A binder for this site on the ASCH domain-containing ribonuclease of Zymomonas mobilis has to cover aromatic and proline rings while accommodating the acidic and basic side chains around them. The candidate is a 124-residue nanobody. All structures and outcomes here are model predictions, and experiments might show something different.

Target sequence: MTDIPDRKEAVISLWPEFAKAIVSGKKTVEFRRRIPLPALSARIWIYATRPVKSVIGFAYLEAIVQGDVNTLWSRYGREAFLSEQQYRDYFEGTEKATAFLLRDHQPIRPINLDQLKEIRANFQPPQSLTWLRKEETQKLVSLTSQVE

Starting nanobody: AVQLQASGGGFVQPGGSLRLSCAASGFTFSDYSMGWFRQAPGKEREFVSYIFLDGDSGYYEDSVKGRFTISRDNSKNTVYLQMNSLRAEDTATYYCAAIRFNPDEPPEKAVDYWGQGTQVTVSS

Predicted complex (target, then binder):
Amino acid sequence: MTDIPDRKEAVISLWPEFAKAIVSGKKTVEFRRRIPLPALSARIWIYATRPVKSVIGFAYLEAIVQGDVNTLWSRYGREAFLSEQQYRDYFEGTEKATAFLLRDHQPIRPINLDQLKEIRANFQPPQSLTWLRKEETQKLVSLTSQVE
Amino acid sequence: AVQLQASGGGFVQPGGSLRLSCAASGFTFSDYSMGWFRQAPGKEREFVSYIFLDGDSGYYEDSVKGRFTISRDNSKNTVYLQMNSLRAEDTATYYCAAIRFNPDEPPEKAVDYWGQGTQVTVSS
Repeated sequence: MTDIPDRKEAVISLWPEFAKAIVSGKKTVEFRRRIPLPALSARIWIYATRPVKSVIGFAYLEAIVQGDVNTLWSRYGREAFLSEQQYRDYFEGTEKATAFLLRDHQPIRPINLDQLKEIRANFQPPQSLTWLRKEETQKLVSLTSQVE
Repeated sequence: AVQLQASGGGFVQPGGSLRLSCAASGFTFSDYSMGWFRQAPGKEREFVSYIFLDGDSGYYEDSVKGRFTISRDNSKNTVYLQMNSLRAEDTATYYCAAIRFNPDEPPEKAVDYWGQGTQVTVSS
């Protein structure tokens, strides 16, 4: 019997500067127009896109807030490591936004794409988010346990 | 009219250096991340480097890391690529690009504006 994803473990893709900001604690809010919703307290593994191409850490999902684009910027924009212009450009023509509020960031030694392909055959970085199966999560955690 | 005018290419021997420049006009330069891409004849255009809009963070493909340095001067609306220790495989047309923030796509797919390119030829 294969594991069925329970939405408690996810990989999300971000551009390197935003990924680094999350794992260092400079960014605790991620805004998206539309994105599948993880379970609360889910572990969110942070994949930094090209050219980094690695999982560089994780954080935990404390809350999901959906609402008006203007209201969400007013409340959470300071925590997003994002200029107001970038936010306005991304949400142009959109009335609603989703905010992921993140806690307990943890940087790790990068787990590169070759290693990810060992955890999941034919692993491809998600366009936004992908779920991890229990077996995949156990393998990924095992790699993060290698201390230097 | 948006323009991204790349210059500074040329012929160089292996191990040599070139500095590319890309002057921008017709858009708010400081609102964009800027990138360099390259395309060799008969191959797909590939990502080389990009720099965040405030100029503090540059990111590089592995094949050029340590040899190439991206920088920008927002007061001159210009992005630069310093290319050192050039190799034959670096021969390509180099294109600068203005990249709009869009977390739904990887940066190389979020290009709003492309330059016309400048030729770099590294001949053994």

Numbering is sequential along each chain rather than by an antibody scheme, and residues are the binder's unless assigned to the target. Initially, CDR3 surrounds target Trp15 and reaches target Tyr90, while CDR2 and the framework cover target Pro16, Glu17, Arg50 and Pro51. Each round modifies the best design so far, called the parent.

Round 1 combines F52M and P107M and is predicted to be neutral, leaving the parent unchanged. In CDR2, Met52 keeps the phenylalanine's contact with target Glu17 but loses target Phe18. In CDR3, Met107 lies against target Trp15 as proline does, suggesting that either nonpolar side chain serves.

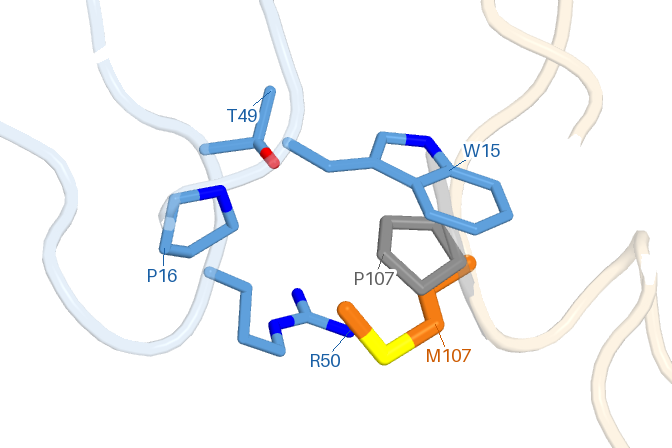
P107M is shown near target Trp15, Pro16, Thr49 and Arg50, with the old side chain gray, the new one orange and target residues blue. Each close-up shows one of several predicted models, with close polar atoms joined by dashes; the discussion ignores those that don't recur across predictions.

In round 2, F101W with P103D gives a large predicted loss. In the parent's CDR3, Phe101 nestles among target Phe18, Leu82, Gln86 and Tyr90, and Pro103 meets target Arg32 and Tyr90. The variant cannot be placed reliably, so crowding by tryptophan and loss of proline's rigidity are only possible explanations.

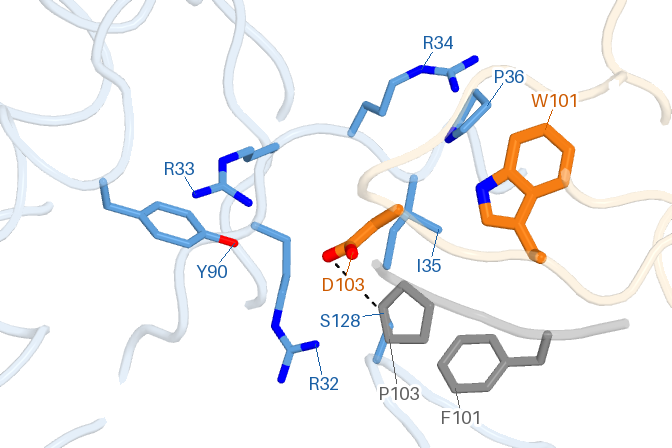
F101W and P103D are shown with target Arg32, Arg33 and Tyr90, the old binder laid onto the new pose.

D104M and P107W, in round 3, are predicted to be strongly deleterious. Methionine cannot reproduce the salt bridge from Asp104 to target Arg33 or its hydrogen bond to target Tyr90, and tryptophan may be too bulky beside target Trp15. No dependable binding geometry emerges.

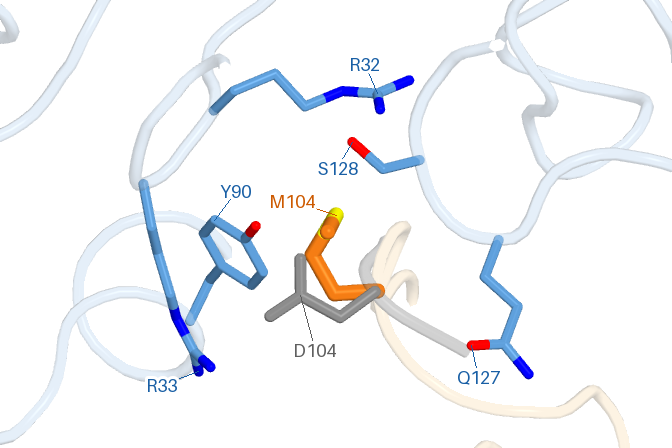
D104M is shown with target Arg32, Arg33 and Tyr90.

The round 4 variant, Y50K with P107K, is predicted to bind far more weakly. Tyr50 in CDR2 normally covers target Pro16, Glu17 and Pro51 and hydrogen-bonds to that glutamate. Flexible, charged lysines probably substitute poorly for the two rings, although their placement is uncertain.

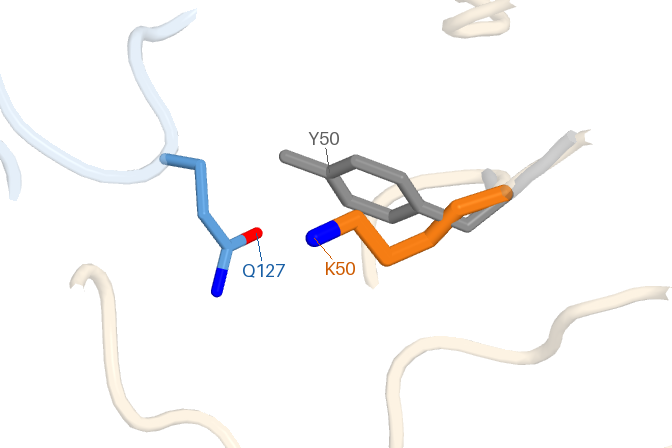
Y50K is shown with target Gln127, the old binder superimposed on the new pose.

Round 5 introduces R100K and F101Y for a large predicted gain, and this design becomes the parent. Lys100 settles against target Asp89, which arginine only grazes. Tyr101 retains the phenylalanine's neighbours and adds a hydroxyl that may suit this partly polar pocket. Either replacement could be responsible.

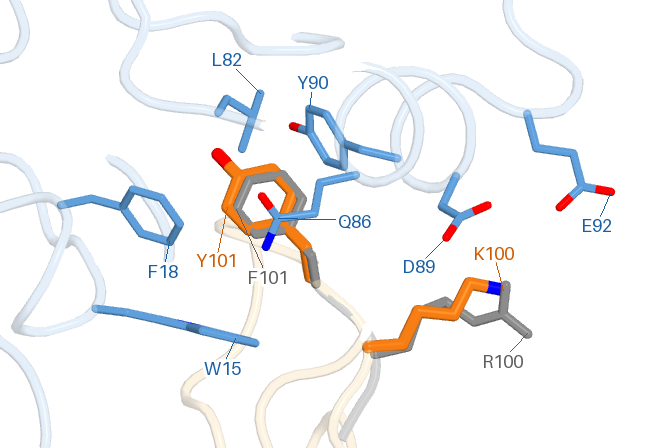
R100K and F101Y are shown with target Phe18, Leu82, Gln86, Asp89 and Tyr90.

With E105L and P106S, round 6 slightly outperforms the parent in silico, and both are carried forward. Residue 105 keeps its backbone hydrogen bond to target Trp15. Ser106 meets target Thr49, whereas proline only brushes target Trp15, and Asn102 gains contact with target Tyr90, perhaps reflecting a better-seated loop.

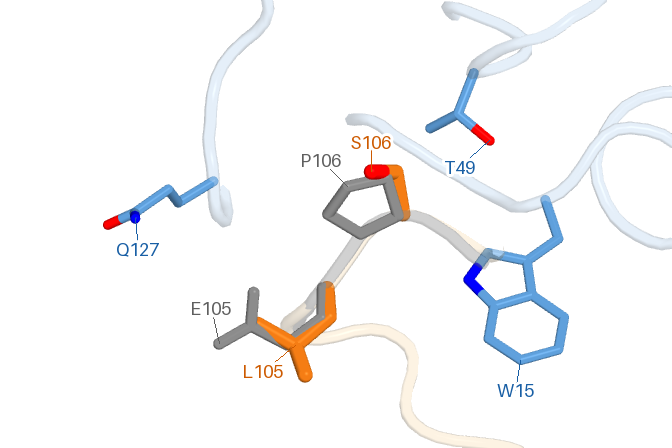
E105L and P106S are shown with target Trp15, Thr49 and Gln127.

Round 7, L105R plus A110S, makes no appreciable predicted difference and is set aside. The backbone bond from position 105 to target Trp15 survives the new side chain, and serine, small like alanine, still touches the same tryptophan.

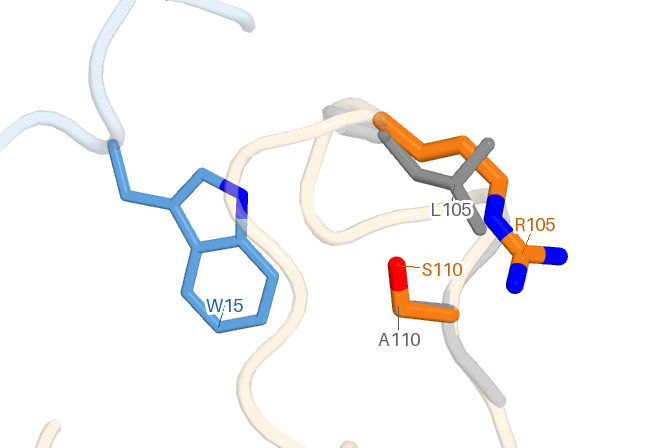
L105R and A110S are shown with target Trp15.

D31L with Y101F is predicted to bind worse in round 8. In CDR1, Leu31 gives up the aspartate's contact with target Gln85. Phe101 and Asn102 both lose target Tyr90, hinting that the hydroxyl helps position CDR3, though the two replacements are not separated.

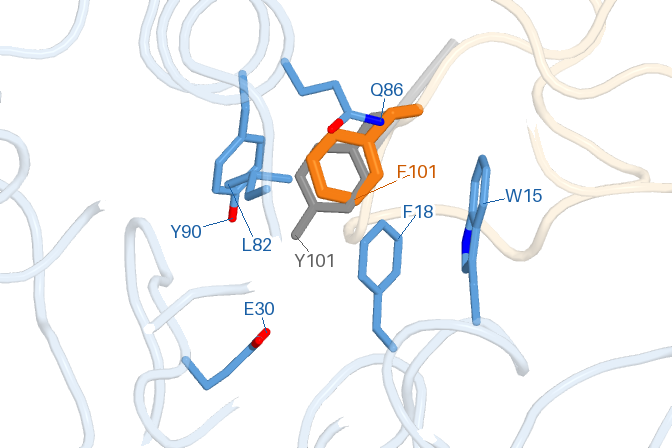
Y101F is shown among target Trp15, Phe18, Leu82, Gln86 and Tyr90.

Round 9 pairs F52S with L105R, is predicted to be beneficial, and supplies the next parent. Ser52 hardly reaches target Glu17 and leaves target Phe18, while Arg105 preserves the backbone bond to target Trp15. These contacts do not explain the gain. The neutral round 7, which includes L105R, points tentatively to F52S or the combination.

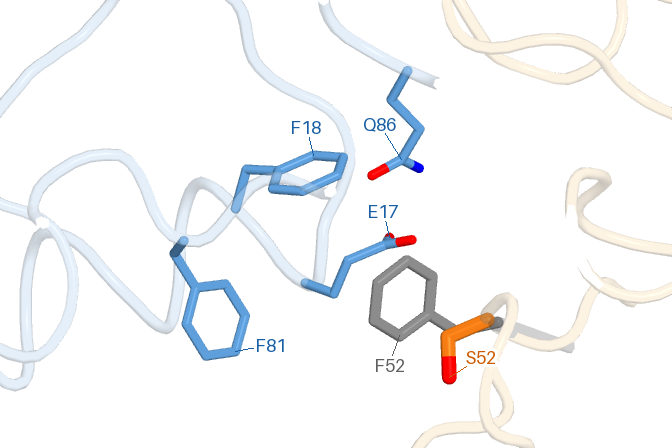
F52S is shown with target Glu17, Phe18, Phe81 and Gln86.

In round 10, Y50S and E108D produce a predicted loss. Ser50 abandons the tyrosine's packing and its hydrogen bond to target Glu17, and Asp108 scarcely reaches target Arg50, against which glutamate rests. Both side chains are shorter and plausibly leave gaps at the interface.

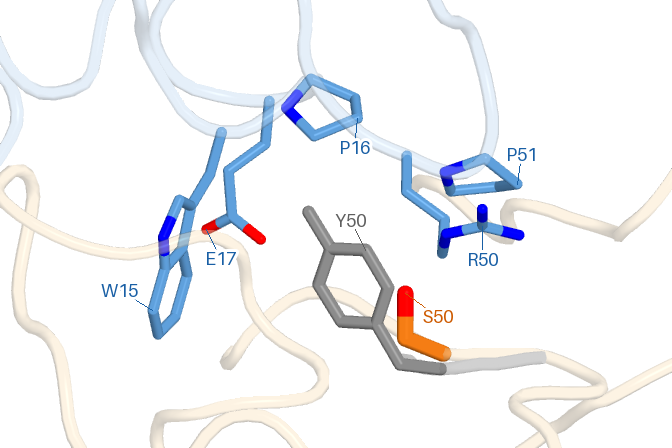
Y50S is shown with target Pro16, Glu17 and Pro51.

Y101F and S106P together underperform in silico in round 11. Phe101 stays in its pocket but loses target Trp15, while Pro106 maintains contact with target Thr49. Tyr50 also slips off target Pro16 and Pro51. As in round 8, the result is consistent with a preference for tyrosine at 101.

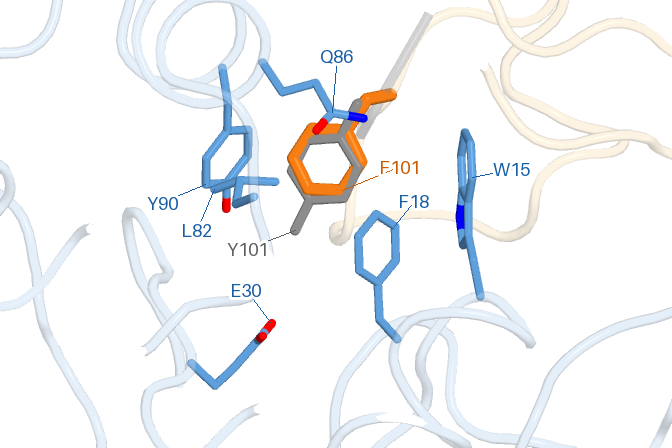
Y101F is shown with target Trp15, Phe18, Glu30 and Tyr90.

Round 12 tests D31L with L53N, a pair predicted to be deleterious. Here Leu31 keeps target Gln85 and adds a backbone hydrogen bond to target Gln86, but Asn53 in CDR2 largely loses the leucine's contact with that glutamine. New hydrogen bonds, including ones to target Glu17 and Lys20, apparently fail to offset the lost packing.

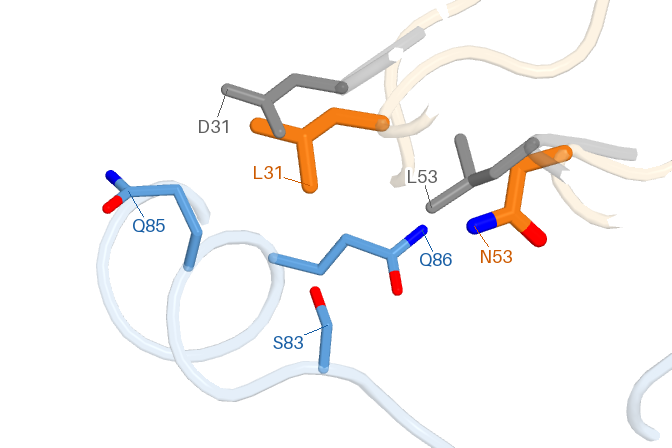
D31L and L53N are shown with target Ser83, Gln85 and Gln86.

S33T and S106P are predicted to be neutral in round 13 and are not kept. Thr33 in CDR1 engages target Trp15 more fully than serine does, and Pro106 still meets target Thr49. Tyr50 shifts its hydrogen bond to the backbone of target Glu17 and stops packing against that residue, so small effects may cancel.

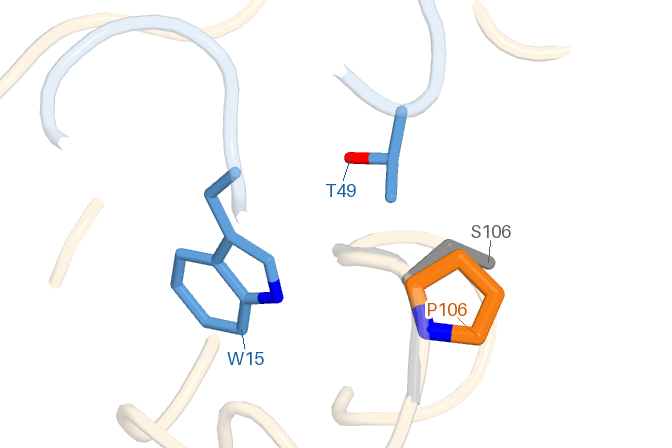
S106P is shown beside target Trp15 and Thr49.

For K100L with P103Y, round 14 returns a large predicted loss. The parent sets Lys100 against target Asp89 and Pro103 against target Arg32 and Tyr90. Leucine removes a complementary charge and tyrosine may not fit the proline's space, but the variant's modelled position is too uncertain to tell.

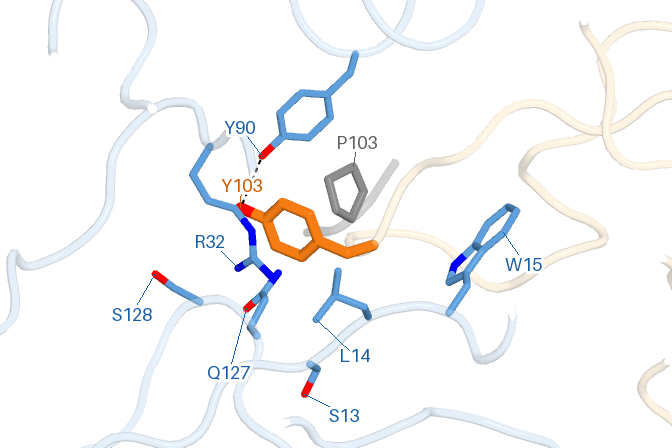
P103Y is shown with target Trp15, Arg32 and Tyr90.

The round 15 design, carrying K100V and D104L, is predicted to bind more weakly. Val100 still touches target Asp89, and Leu104 lies against target Tyr90, Gln127 and Ser128. However, the salt bridge to target Arg33 and the hydrogen bond to target Tyr90 disappear, and nonpolar contact seems a poor substitute.

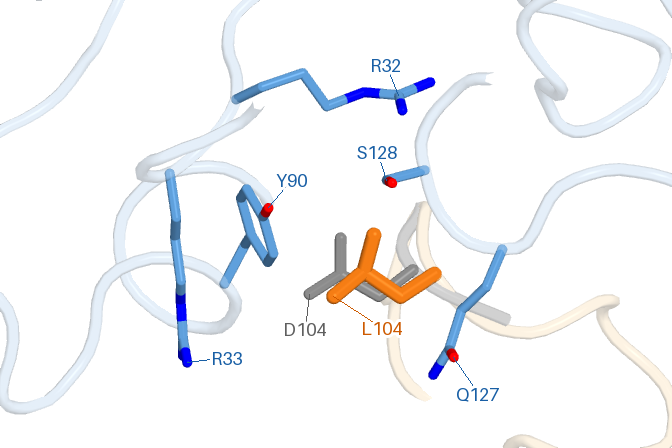
D104L is shown with target Arg33, Tyr90, Gln127 and Ser128.

In round 16, I99M and R105M leave predicted binding about level, so the parent stands. Met99 takes over the isoleucine's hydrophobic contact with target Trp15. Met105 keeps the backbone hydrogen bond to that residue, as glutamate, leucine and arginine all do.

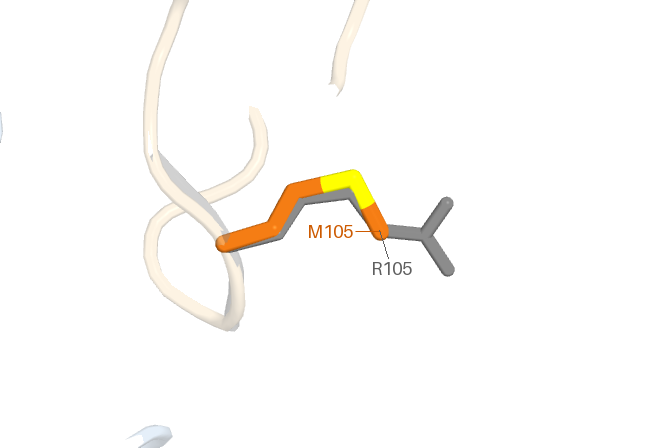
R105M is shown with no target residue close enough to draw.

Round 17, combining G58A in CDR2 with K109G in CDR3, underperforms in silico. Neither position has a consistent target contact before or after. Tyr50 loses target Pro16 and Pro51, and Ser106 loses target Thr49, so exchanging glycines may act indirectly through loop shape or flexibility.

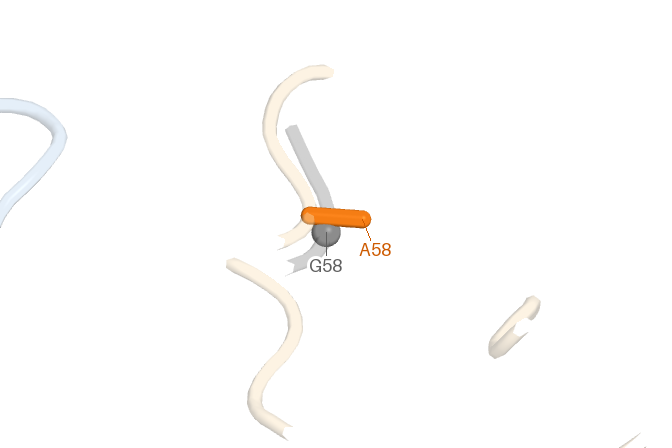
G58A is shown without target residues, none being near enough.

S106P with E108S is predicted to be neutral in round 18 and is not adopted. Pro106 again holds the contact with target Thr49. Ser108 mostly withdraws from target Arg50, while framework Glu61 gains packing there. Glu108 thus appears dispensable, which makes Y50S the likelier cause of the loss in round 10.

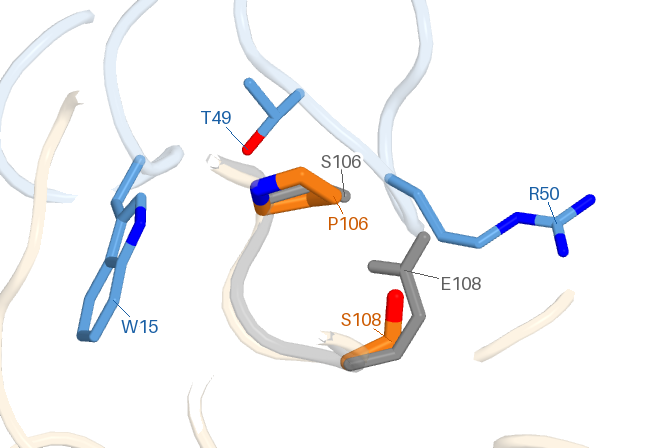
S106P and E108S are shown with target Trp15, Thr49 and Arg50.

Round 19 joins Y50K to P103F, and the variant is predicted to bind far worse. It has no trustworthy placement on the target. Removing the ring over target Pro16 and Pro51 while adding bulk beside target Arg32 and Tyr90 may disturb both patches at once.

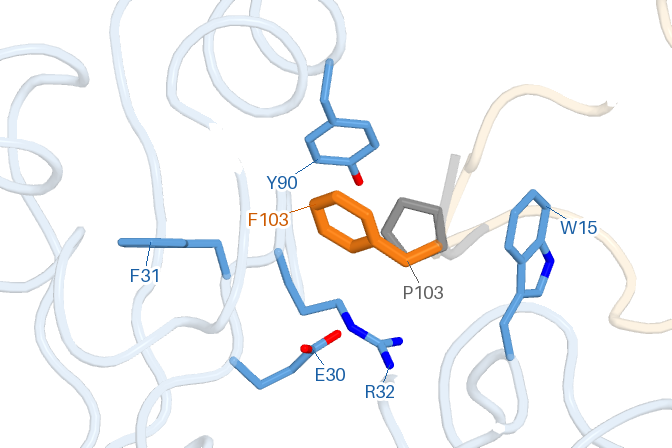
P103F is shown with target Trp15, Arg32 and Tyr90.

The best design is that of round 9, which is predicted to bind far better than the start and has a confidently modelled interface. It accumulates the replacements of rounds 5, 6 and 9, amounting to F52S, R100K, F101Y, E105R and P106S.

Final nanobody: AVQLQASGGGFVQPGGSLRLSCAASGFTFSDYSMGWFRQAPGKEREFVSYISLDGDSGYYEDSVKGRFTISRDNSKNTVYLQMNSLRAEDTATYYCAAIKYNPDRSPEKAVDYWGQGTQVTVSS

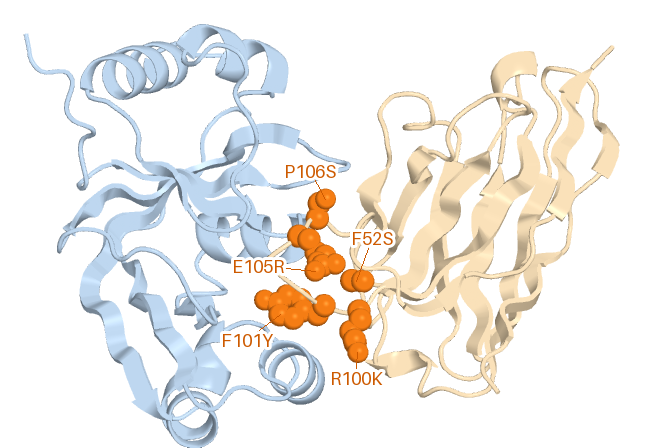
The final complex is shown with the target pale blue, the binder pale orange and side chains that differ from the start as orange spheres.

The predictions favor a binder whose CDR3 grips the region around target Trp15 and Tyr90. The preferred arrangement has lysine at 100 beside target Asp89, tyrosine at 101 in the pocket lined by target Phe18 and Leu82, compact proline at 103, and aspartate at 104 to pair with target Arg33. Moderately sized nonpolar residues at 99 and 107 suit target Trp15. Outside CDR3, the favored design keeps aromatic, hydrogen-bonding Tyr50 over target Pro16, Glu17 and Pro51, flanked by Phe47, Tyr59 and Glu61, with Leu53 against target Gln86.

Position 52 needs no aromatic ring, position 105 binds through its backbone and accepts varied side chains, and 106 takes serine or proline. Because replacements come in pairs, individual preferences remain inferences. On that basis, the predictions argue against lysine or serine at 50, bulky or acidic residues at 103, nonpolar substitutes for the charges at 100 and 104, tryptophan or lysine at 107, and assuming that loop positions without target contacts can be changed freely.